Designing a minibinder against a Babesia selenoprotein F/M domain-containing protein

The target is a selenoprotein F/M domain-containing protein from Babesia, possibly a single domain of it.

Target sequence: MRSNAAKRIDRMLTFRPMPLNQLKKIEVTYARNNECVSDFVRDLVPLMAYGNKHIVFRTKTVEAEEEEYCALSLNSGSNTTLNLKLYRYPLQILQRILDIAGTEAEDTRNS

Starting binder sequence: SEEEKRRELEAQAEELKDLAKDLKRRIDRLEAKYGGDPGAKLMQAYIRYLKTNLGIFKRVLKRVLREARKEGMSAEEFAAVVEAELAIALAAQ

Modelled complex:
């Protein structure tokens, strides 16, 4: 559909380069009718993957009455679970993931 | 041929102009949904970021297309120059 150049330019224009160095795996379980999470999966997950090829992504859809969560597995071995029913905007989910897994150890590395 | 090369250049230029129009439409939809919502500060910051990048893209595209027409660049060379110039301009922000 679009050329490879146009695809790359679109990612450059819309992609906010945020390192996710601490993140090993992300598992997203959500209901199809959850528009926020659906938008996150469609629009933001590809941008996360583009800049962070080391991350394993898993997605699963469930019925609306089921638990919706995002499980984050960090390189440290730590695991964190986000309740996806609590978010209204896709970037809130991304910002939370960055808060948990996107911090470079800049204080410790440069010291 | 020279005429085919020129036609391919203009087609590539039209594809990138369409990309700019599409990004503008996406920005307008986000603005309509989140622009007046005080609880959507993260989205409002992202909208401003997109607006800045769109402005940069339109200026780079216009300048590089003008040069491409003068120099007789191929469509591939034109796209590569736009991409490189855009990377530099976005990084300077």
């Amino acid at each position: 559909m679009r050329s490879n150049a146009a695809k790359r330019i679109d990612r450059m224009l819309t992609f906010r380069p945020m390192p996710l160095n601490q993140l090993k795996k992300i598992e997203v379980t959500y209901a199809r009718n959850n528009e926020c999470v659906s938008d996150f999966v469609r629009d933001l997950v590809p941008l996360m993957a583009y800049g962070n090829k080391h991350i394993v992504f898993r997605t699963k859809t469930v019925e609306a009455e089921e638990e919706e969560y995002c499980a984050l597995s960090l390189n440290s071995g730590s695991n964190t679970t986000l309740n996806l029913k609590l978010y209204r905007y896709p970037l809130q989910i991304l910002q939370r993931i960055l808060d948990i897994a996107g911090t470079e150890a800049e204080d410790t590395r440069n010291s | 041929s020279e005429e085919e090369k020129r036609r391919e250049l203009e087609a590539q230029a039209e594809e990138l102009k369409d990309l700019a129009k599409d990004l503008k439409r996406r920005i307008d939809r986000l603005e309509a949904k989140y622009g007046g919502d005080p609880g959507a500060k993260l989205m409002q910051a992202y909208i401003r970021y997109l607006k800045t990048n769109l402005g940069i893209f339109k200026r780079v595209l216009k300048r590089v297309l003008r040069e491409a027409r003068k120099e007789g660049m191929s469509a591939e060379e034109f796209a590569a120059v736009v991409e490189a110039e855009l990377a530099i301009a976005l990084a300077a922000q």

Every structure and binding outcome described here is computed, not measured.

Problem. Binder Glu83 forms a salt bridge with target Arg8 and touches Ile9. Binder Leu86 rests against target Met12 and Leu13, while binder Ala40 has no lasting contact. Should I expect A40R/E83L/L86E to leave binding intact, or change it?

Solution. Change it, much for the worse: the prediction finds no reliable bound arrangement. Removing a salt bridge and putting a charge against hydrophobic side chains are both plausible causes. The starting design stays.

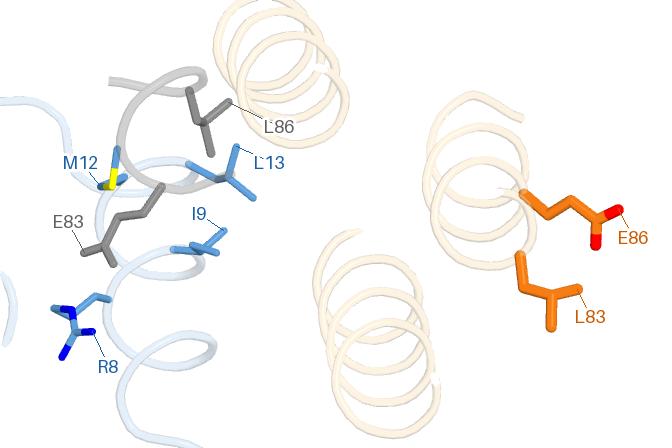
E83L/L86E near target Arg8, Ile9, Met12 and Leu13, overlaid on the earlier pose, with old side chains gray, new ones orange and target residues blue. Each close-up shows one of several predicted models, with close polar atoms joined by dashes; the discussion ignores those that don't recur across predictions.

Problem. In the binder's second helix, Leu42 grazes target Leu91 and Gln95, while Tyr49 lies against target Phe15 and Arg16 and hydrogen-bonds to the Phe15 backbone. Does the L42W/Y49F mutant lose affinity?

Solution. No, it gains greatly in predicted affinity and becomes the best design so far. Trp42 reaches target Met18, Phe49 covers target Thr14, Phe15 and Arg16, and binder Tyr34 gains packing against target Asp43, Leu44 and Leu91. Broader nonpolar contact probably helps, though neither replacement can take sole credit.

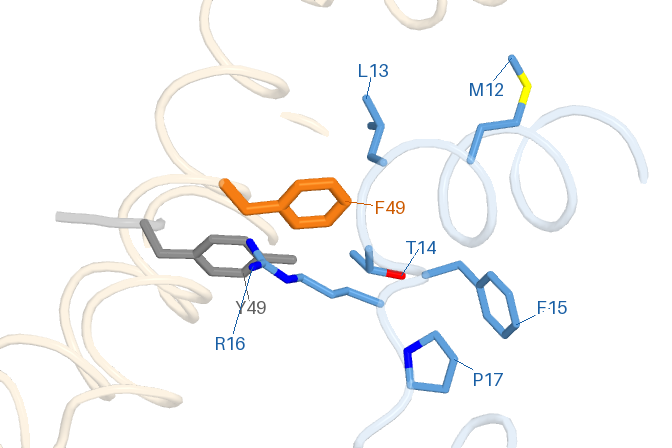
Y49F beside target Thr14, Phe15 and Arg16.

Problem. Binder Asp37, in a loop, and Met43, in the second helix, both touch target Leu91. Binder Phe49 covers target Thr14 through Arg16. Say whether D37N/M43A/F49Y raises binding.

Solution. It doesn't; it lowers predicted binding and is dropped. Ala43 still touches target Leu91, but Asn37 lets go. Tyr49 regains its backbone hydrogen bond yet packs only against target Arg16, and binder Lys33 and Tyr34 lose their polar links to target Asp43. Any of these losses could contribute.

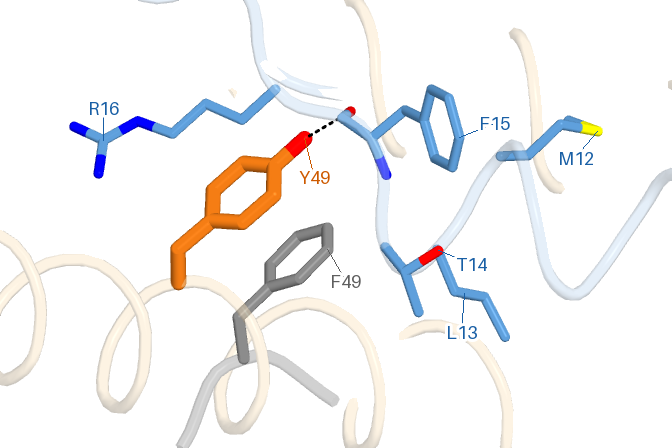
F49Y beside target Thr14, Phe15 and Arg16.

Problem. Binder Trp42 touches target Met18, while Glu67 in the same binder helix has no stable target contact. If you tried W42L/E67R, what outcome would you anticipate?

Solution. A large predicted decline, so neither replacement is kept. Leu42 meets target Leu91 instead of Met18, binder Tyr34 loses packing against target Leu44 and Leu91, and binder Lys33 loses its bridge to target Asp43. The missing indole ring is the likelier cause, though Arg67 may contribute.

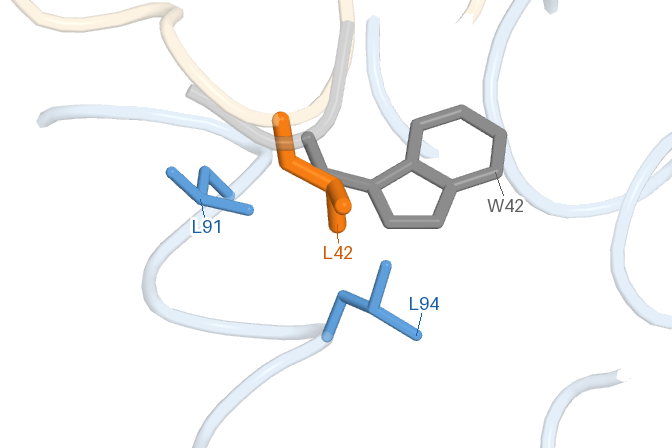
W42L near target Leu91 and Leu94, with the old binder overlaid on the new pose.

Problem. Binder Leu50 sits against target Thr14, and Ala87, in the binder's third helix, brushes target Met12. Is L50Y/A87L bad news for binding?

Solution. Yes, predicted binding suffers badly, and the mutant is discarded. Both residues keep their partners, so the contacts offer no clear explanation.

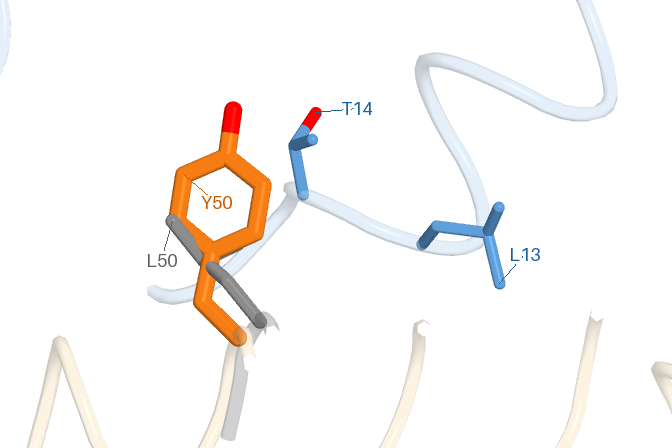
L50Y beside target Leu13 and Thr14.

Problem. The backbone of binder Ala45, in the second helix, hydrogen-bonds to target Arg16. Should I expect A45Q to leave binding intact, or change it?

Solution. Expect a change, much for the worse, so alanine stays. The hydrogen bond survives, leaving the predicted loss unexplained by contacts. The position may simply prefer a small side chain.

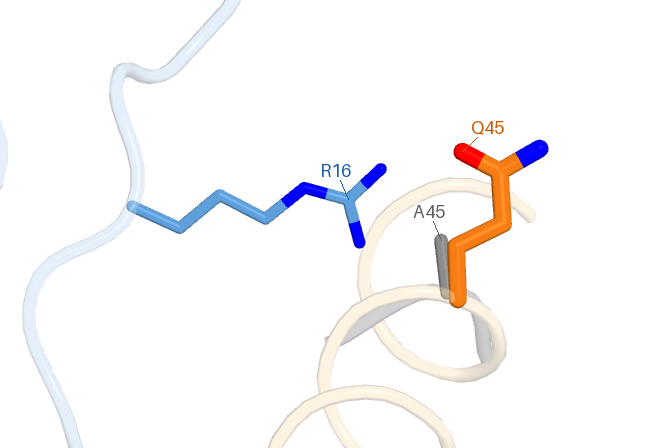
A45Q beside target Arg16, with the old binder overlaid on the new pose.

Problem. Glu15, in the binder's first helix, touches target Ser3 and Ala6 and hydrogen-bonds to the Ser3 side chain and backbone. Does the E15D mutant lose affinity?

Solution. No, it gains predicted affinity and becomes the best design so far. Asp15 gives up the packing but keeps the hydrogen bonds. Binder Gln12 now also bonds to target Ser3, and binder Leu86 reaches target Ile9. The shorter acid may let neighboring residues settle closer.

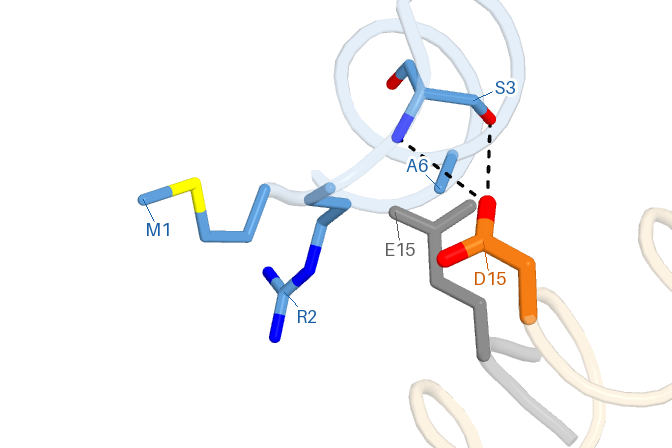
E15D near target Arg2, Ser3 and Ala6.

Problem. Leu90, near the end of the binder's third helix, rests on target Met12. Say whether L90V raises binding.

Solution. It doesn't; predicted binding falls sharply, and leucine stays. Val90 only skims target Met12 and Leu13. Binder Leu86 also loses Met12, although binder Ala87 picks it up. Valine is probably too short to cover this hydrophobic patch.

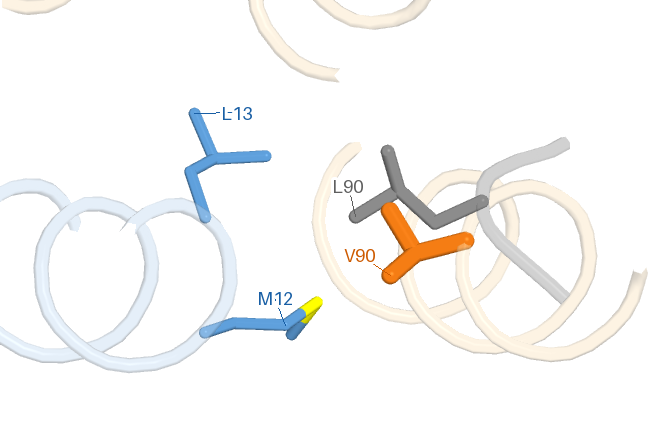
L90V beside target Met12 and Leu13.

Problem. Binder Gln12, in the first helix, hydrogen-bonds to target Ser3. If you tried Q12H, what outcome would you anticipate?

Solution. A predicted decline, so glutamine stays. His12 makes no lasting target contact, perhaps because its rigid ring cannot reach the serine as the flexible glutamine does.

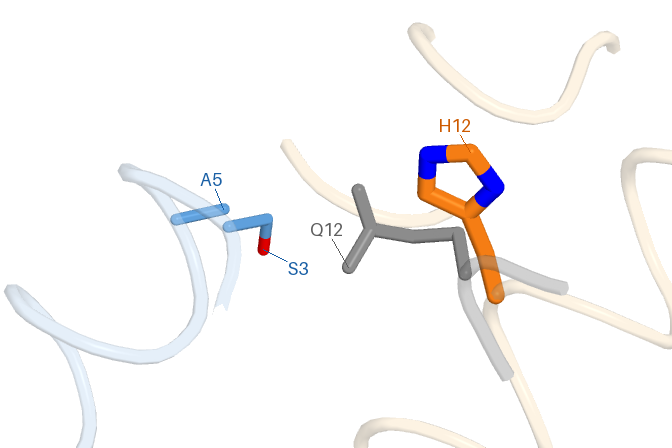
Q12H near target Ser3 and Ala5.

Problem. Binder Leu16 touches target Ala6 and Ile9, binder Met43 touches target Leu91, and binder Val82 grazes target Ile9. Is L16F/M43A/V82L bad news for binding?

Solution. Yes, predicted binding suffers greatly, and none is kept. Phe16 adds target Ala5, Leu82 packs against target Ile9, and Ala43 retains target Leu91. However, binder Lys33 loses its bridges to target Asp39 and Asp43, and binder Tyr34 its hydrogen bond to Asp43. These losses may outweigh the added packing.

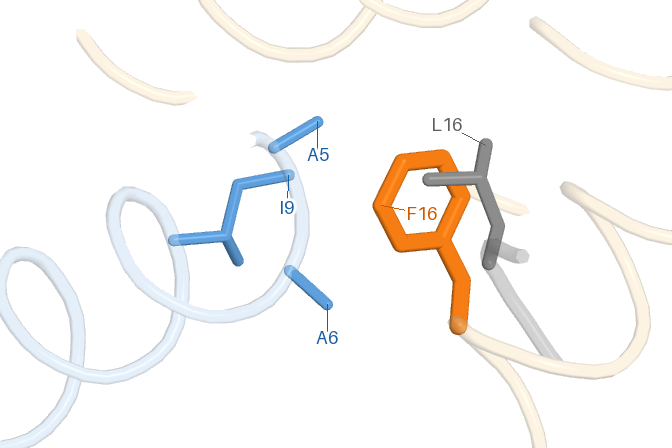
L16F beside target Ala5, Ala6 and Ile9.

Problem. Binder Phe57 and Leu86 both lie against target Ile9 and Leu13, and Leu86 also meets target Met12. Should I expect F57L/L86K to leave binding intact, or change it?

Solution. Change it, much for the worse. No dependable complex is predicted, and the mutant is dropped. Burying a lysine while removing an aromatic ring probably disrupts this hydrophobic patch, though the two effects cannot be separated.

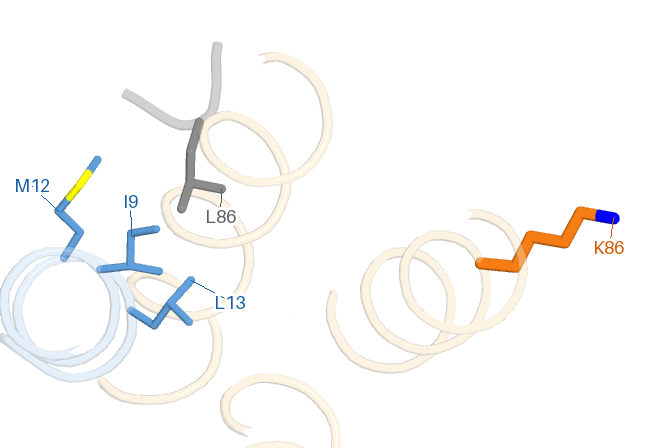
L86K near target Ile9, Met12 and Leu13, overlaid on the earlier pose.

Problem. Lys33, late in the binder's first helix, forms salt bridges with target Asp39 and Asp43, close to target Arg42. Does the K33R mutant lose affinity?

Solution. Yes, much predicted affinity is lost, so lysine stays. Despite carrying the same charge, Arg33 holds no stable contact. Binder Tyr34 loses its bond to target Asp43, and binder Asp37 leaves target Leu91. The broader guanidinium group may fit poorly beside the target's own arginine.

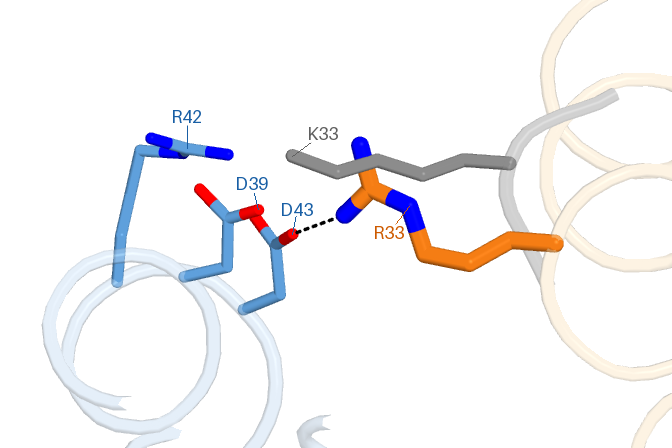
K33R near target Asp39, Arg42 and Asp43.

Problem. Binder Asp15 hydrogen-bonds to target Ser3, and the backbone of binder Ala45 to target Arg16. Say whether D15N/A45M raises binding.

Solution. It doesn't; it greatly lowers predicted binding and is set aside. Both positions lose their hydrogen bonds and merely brush their partners. A neutral amide may hold Ser3 less well than an acid, and methionine may be too large at position 45.

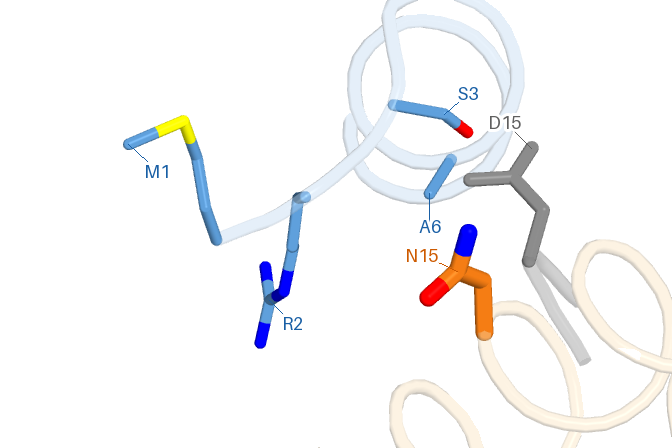
D15N near target Arg2, Ser3 and Ala6.

Problem. Binder Leu23, in the first helix, touches target Leu13, while binder Ala79, in the third, grazes target Ala5. If you tried L23F/A79V, what outcome would you anticipate?

Solution. A large predicted decline, so neither is kept. Phe23 adds target Thr14 and Val79 packs against target Ala5, but binder Gln12 and Asp15 each lose hydrogen bonding to target Ser3, and binder Asp37 leaves target Leu91. Extra bulk may shift the binder away from those contacts.

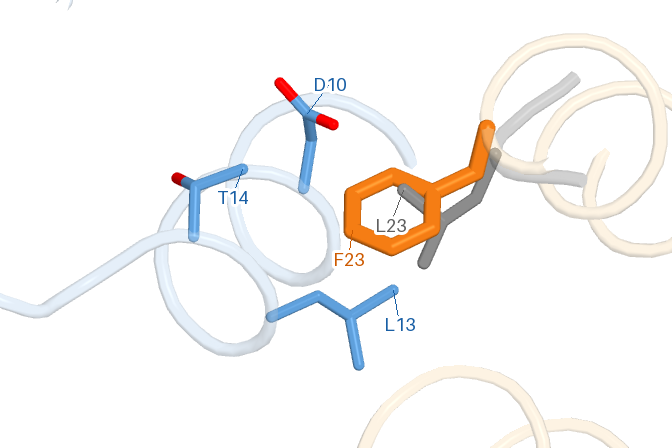
L23F beside target Asp10, Leu13 and Thr14.

Problem. Binder Arg25 has no lasting target contact, binder Asp37 touches target Leu91, and binder Val82 only just reaches target Ile9. Is R25K/D37Q/V82F bad news for binding?

Solution. No, good news: predicted binding rises, making this the best design so far. Gln37 lies against target Tyr89 and Leu91 and hydrogen-bonds to the Leu91 backbone, while binder Pro38 also meets Tyr89. Phe82 packs against target Ile9, and Lys25 stays uninvolved. Longer reach at positions 37 and 82 may together outweigh some lost bonding to target Ser3.

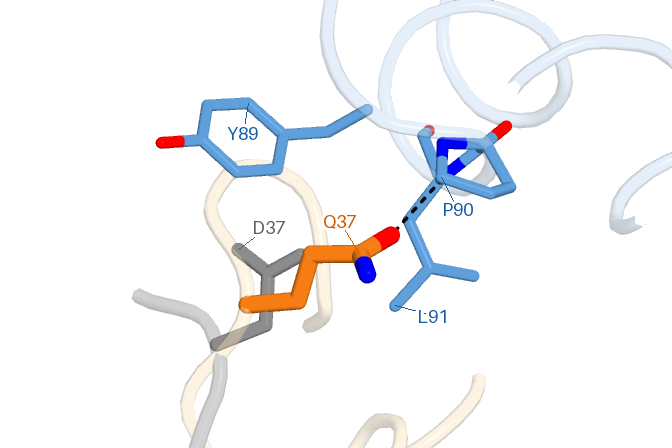
D37Q beside target Tyr89, Pro90 and Leu91.

Problem. In the binder's loop, Gln37 holds target Tyr89 and Leu91, and Pro38 touches Tyr89. Binder Leu86 covers target Met12 and Leu13. Should I expect Q37I/P38A/L86Y to leave binding intact, or change it?

Solution. Expect a change, much for the worse, and the mutant is dropped. Tyr86 adds target Ile9, but Ile37 and Ala38 both disengage. Losing the amide and the stiffening proline may loosen the loop, though the bulky tyrosine could also hurt.

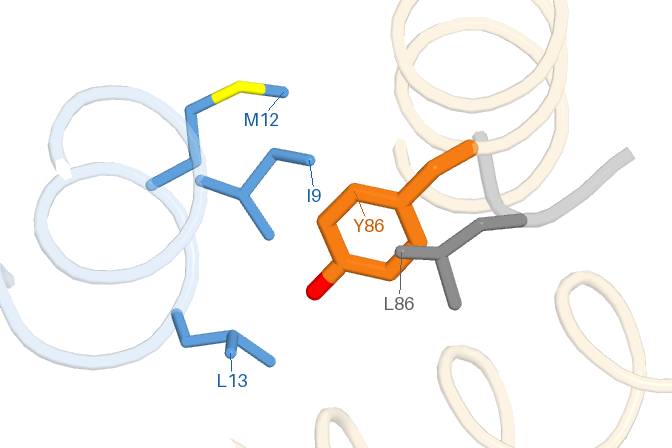
L86Y beside target Ile9, Met12 and Leu13.

Problem. Binder Trp42 still rests against target Met18. Does the W42P mutant lose affinity?

Solution. Yes, predicted affinity is lost, so tryptophan stays. Pro42 touches target Leu98 instead of Met18. This supports a role for the large ring, although proline may also disturb the helix.

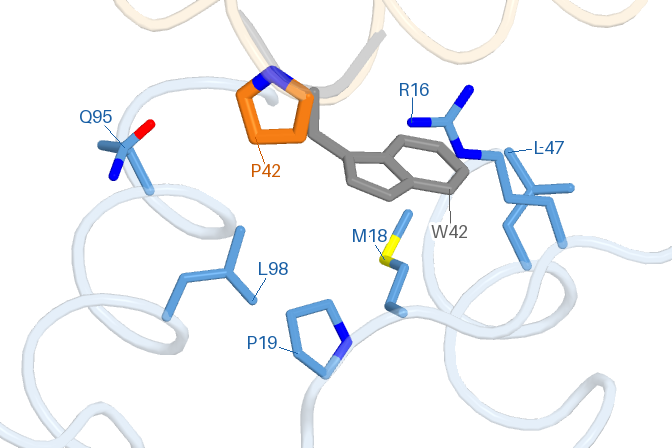
W42P near target Met18, Gln95 and Leu98.

Problem. Binder Tyr34 hydrogen-bonds to target Asp43 and touches Pro90 and Leu91. Binder Gln37 holds target Tyr89 and Leu91, and binder Glu83 pairs with target Arg8 beside Ile9. Say whether Y34K/Q37A/E83R raises binding.

Solution. It doesn't; predicted binding drops steeply, and none is kept. Lys34 and Ala37 lose hold of the target. Arg83 touches target Arg8, Ile9 and Met12, but puts like charges where a salt bridge was. Both repulsion and lost contacts probably contribute.

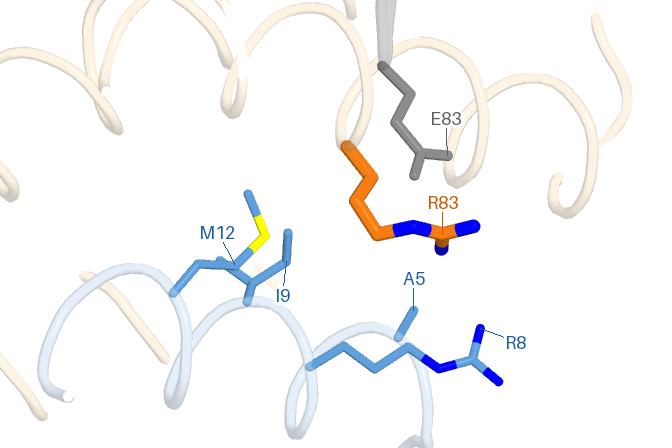
E83R beside target Arg8, Ile9 and Met12.

The best design overall carries E15D/R25K/D37Q/L42W/Y49F/V82F. Its interface is modelled with confidence, and it is predicted to bind far better than the starting design.

Final binder sequence: SEEEKRRELEAQAEDLKDLAKDLKKRIDRLEAKYGGQPGAKWMQAYIRFLKTNLGIFKRVLKRVLREARKEGMSAEEFAAVFEAELAIALAAQ

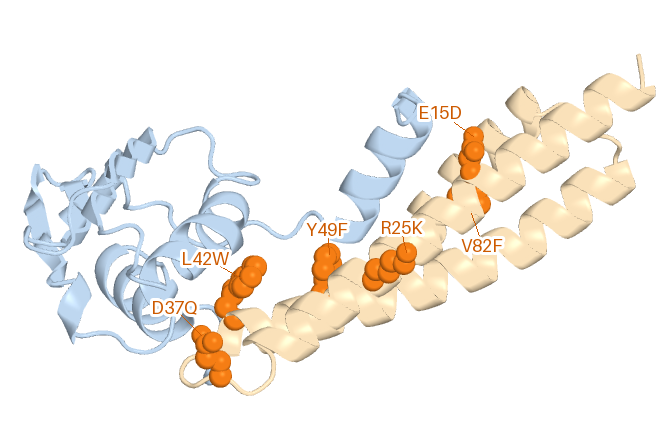
The whole final complex, with the target pale blue, the binder pale orange and side chains that differ from the start as orange spheres.

The predictions favor hydrophobic cover for target Ile9, Met12 and Leu13, supplied by binder leucines 19, 23, 86 and 90 and phenylalanines 57 and 82. Along target Thr14 to Met18, they favor binder Leu50, aromatic Phe49, small Ala45 and large Trp42, with binder Tyr46 and Asn53 hydrogen-bonding to the target backbone.

Around this center they favor polar groups of suitable charge and length. Binder Asp15 bonds to target Ser3, and binder Asp22, Arg26 and Glu83 pair with target Arg2, Asp10 and Arg8, respectively. Binder Lys33 bridges target Asp39 and Asp43, while binder Tyr34 and Gln37 combine hydrogen bonds with packing around target Leu91.

The predictions argue against shortening binder Leu90, enlarging Ala45, giving up Trp42 or treating arginine as equivalent to Lys33. Mutants with several replacements also warn, less directly, against charge at binder position 86, a positive residue at 83 and extra bulk at 16, 23 or 50. Added packing alone does not ensure better predicted binding, especially when polar contacts are lost elsewhere.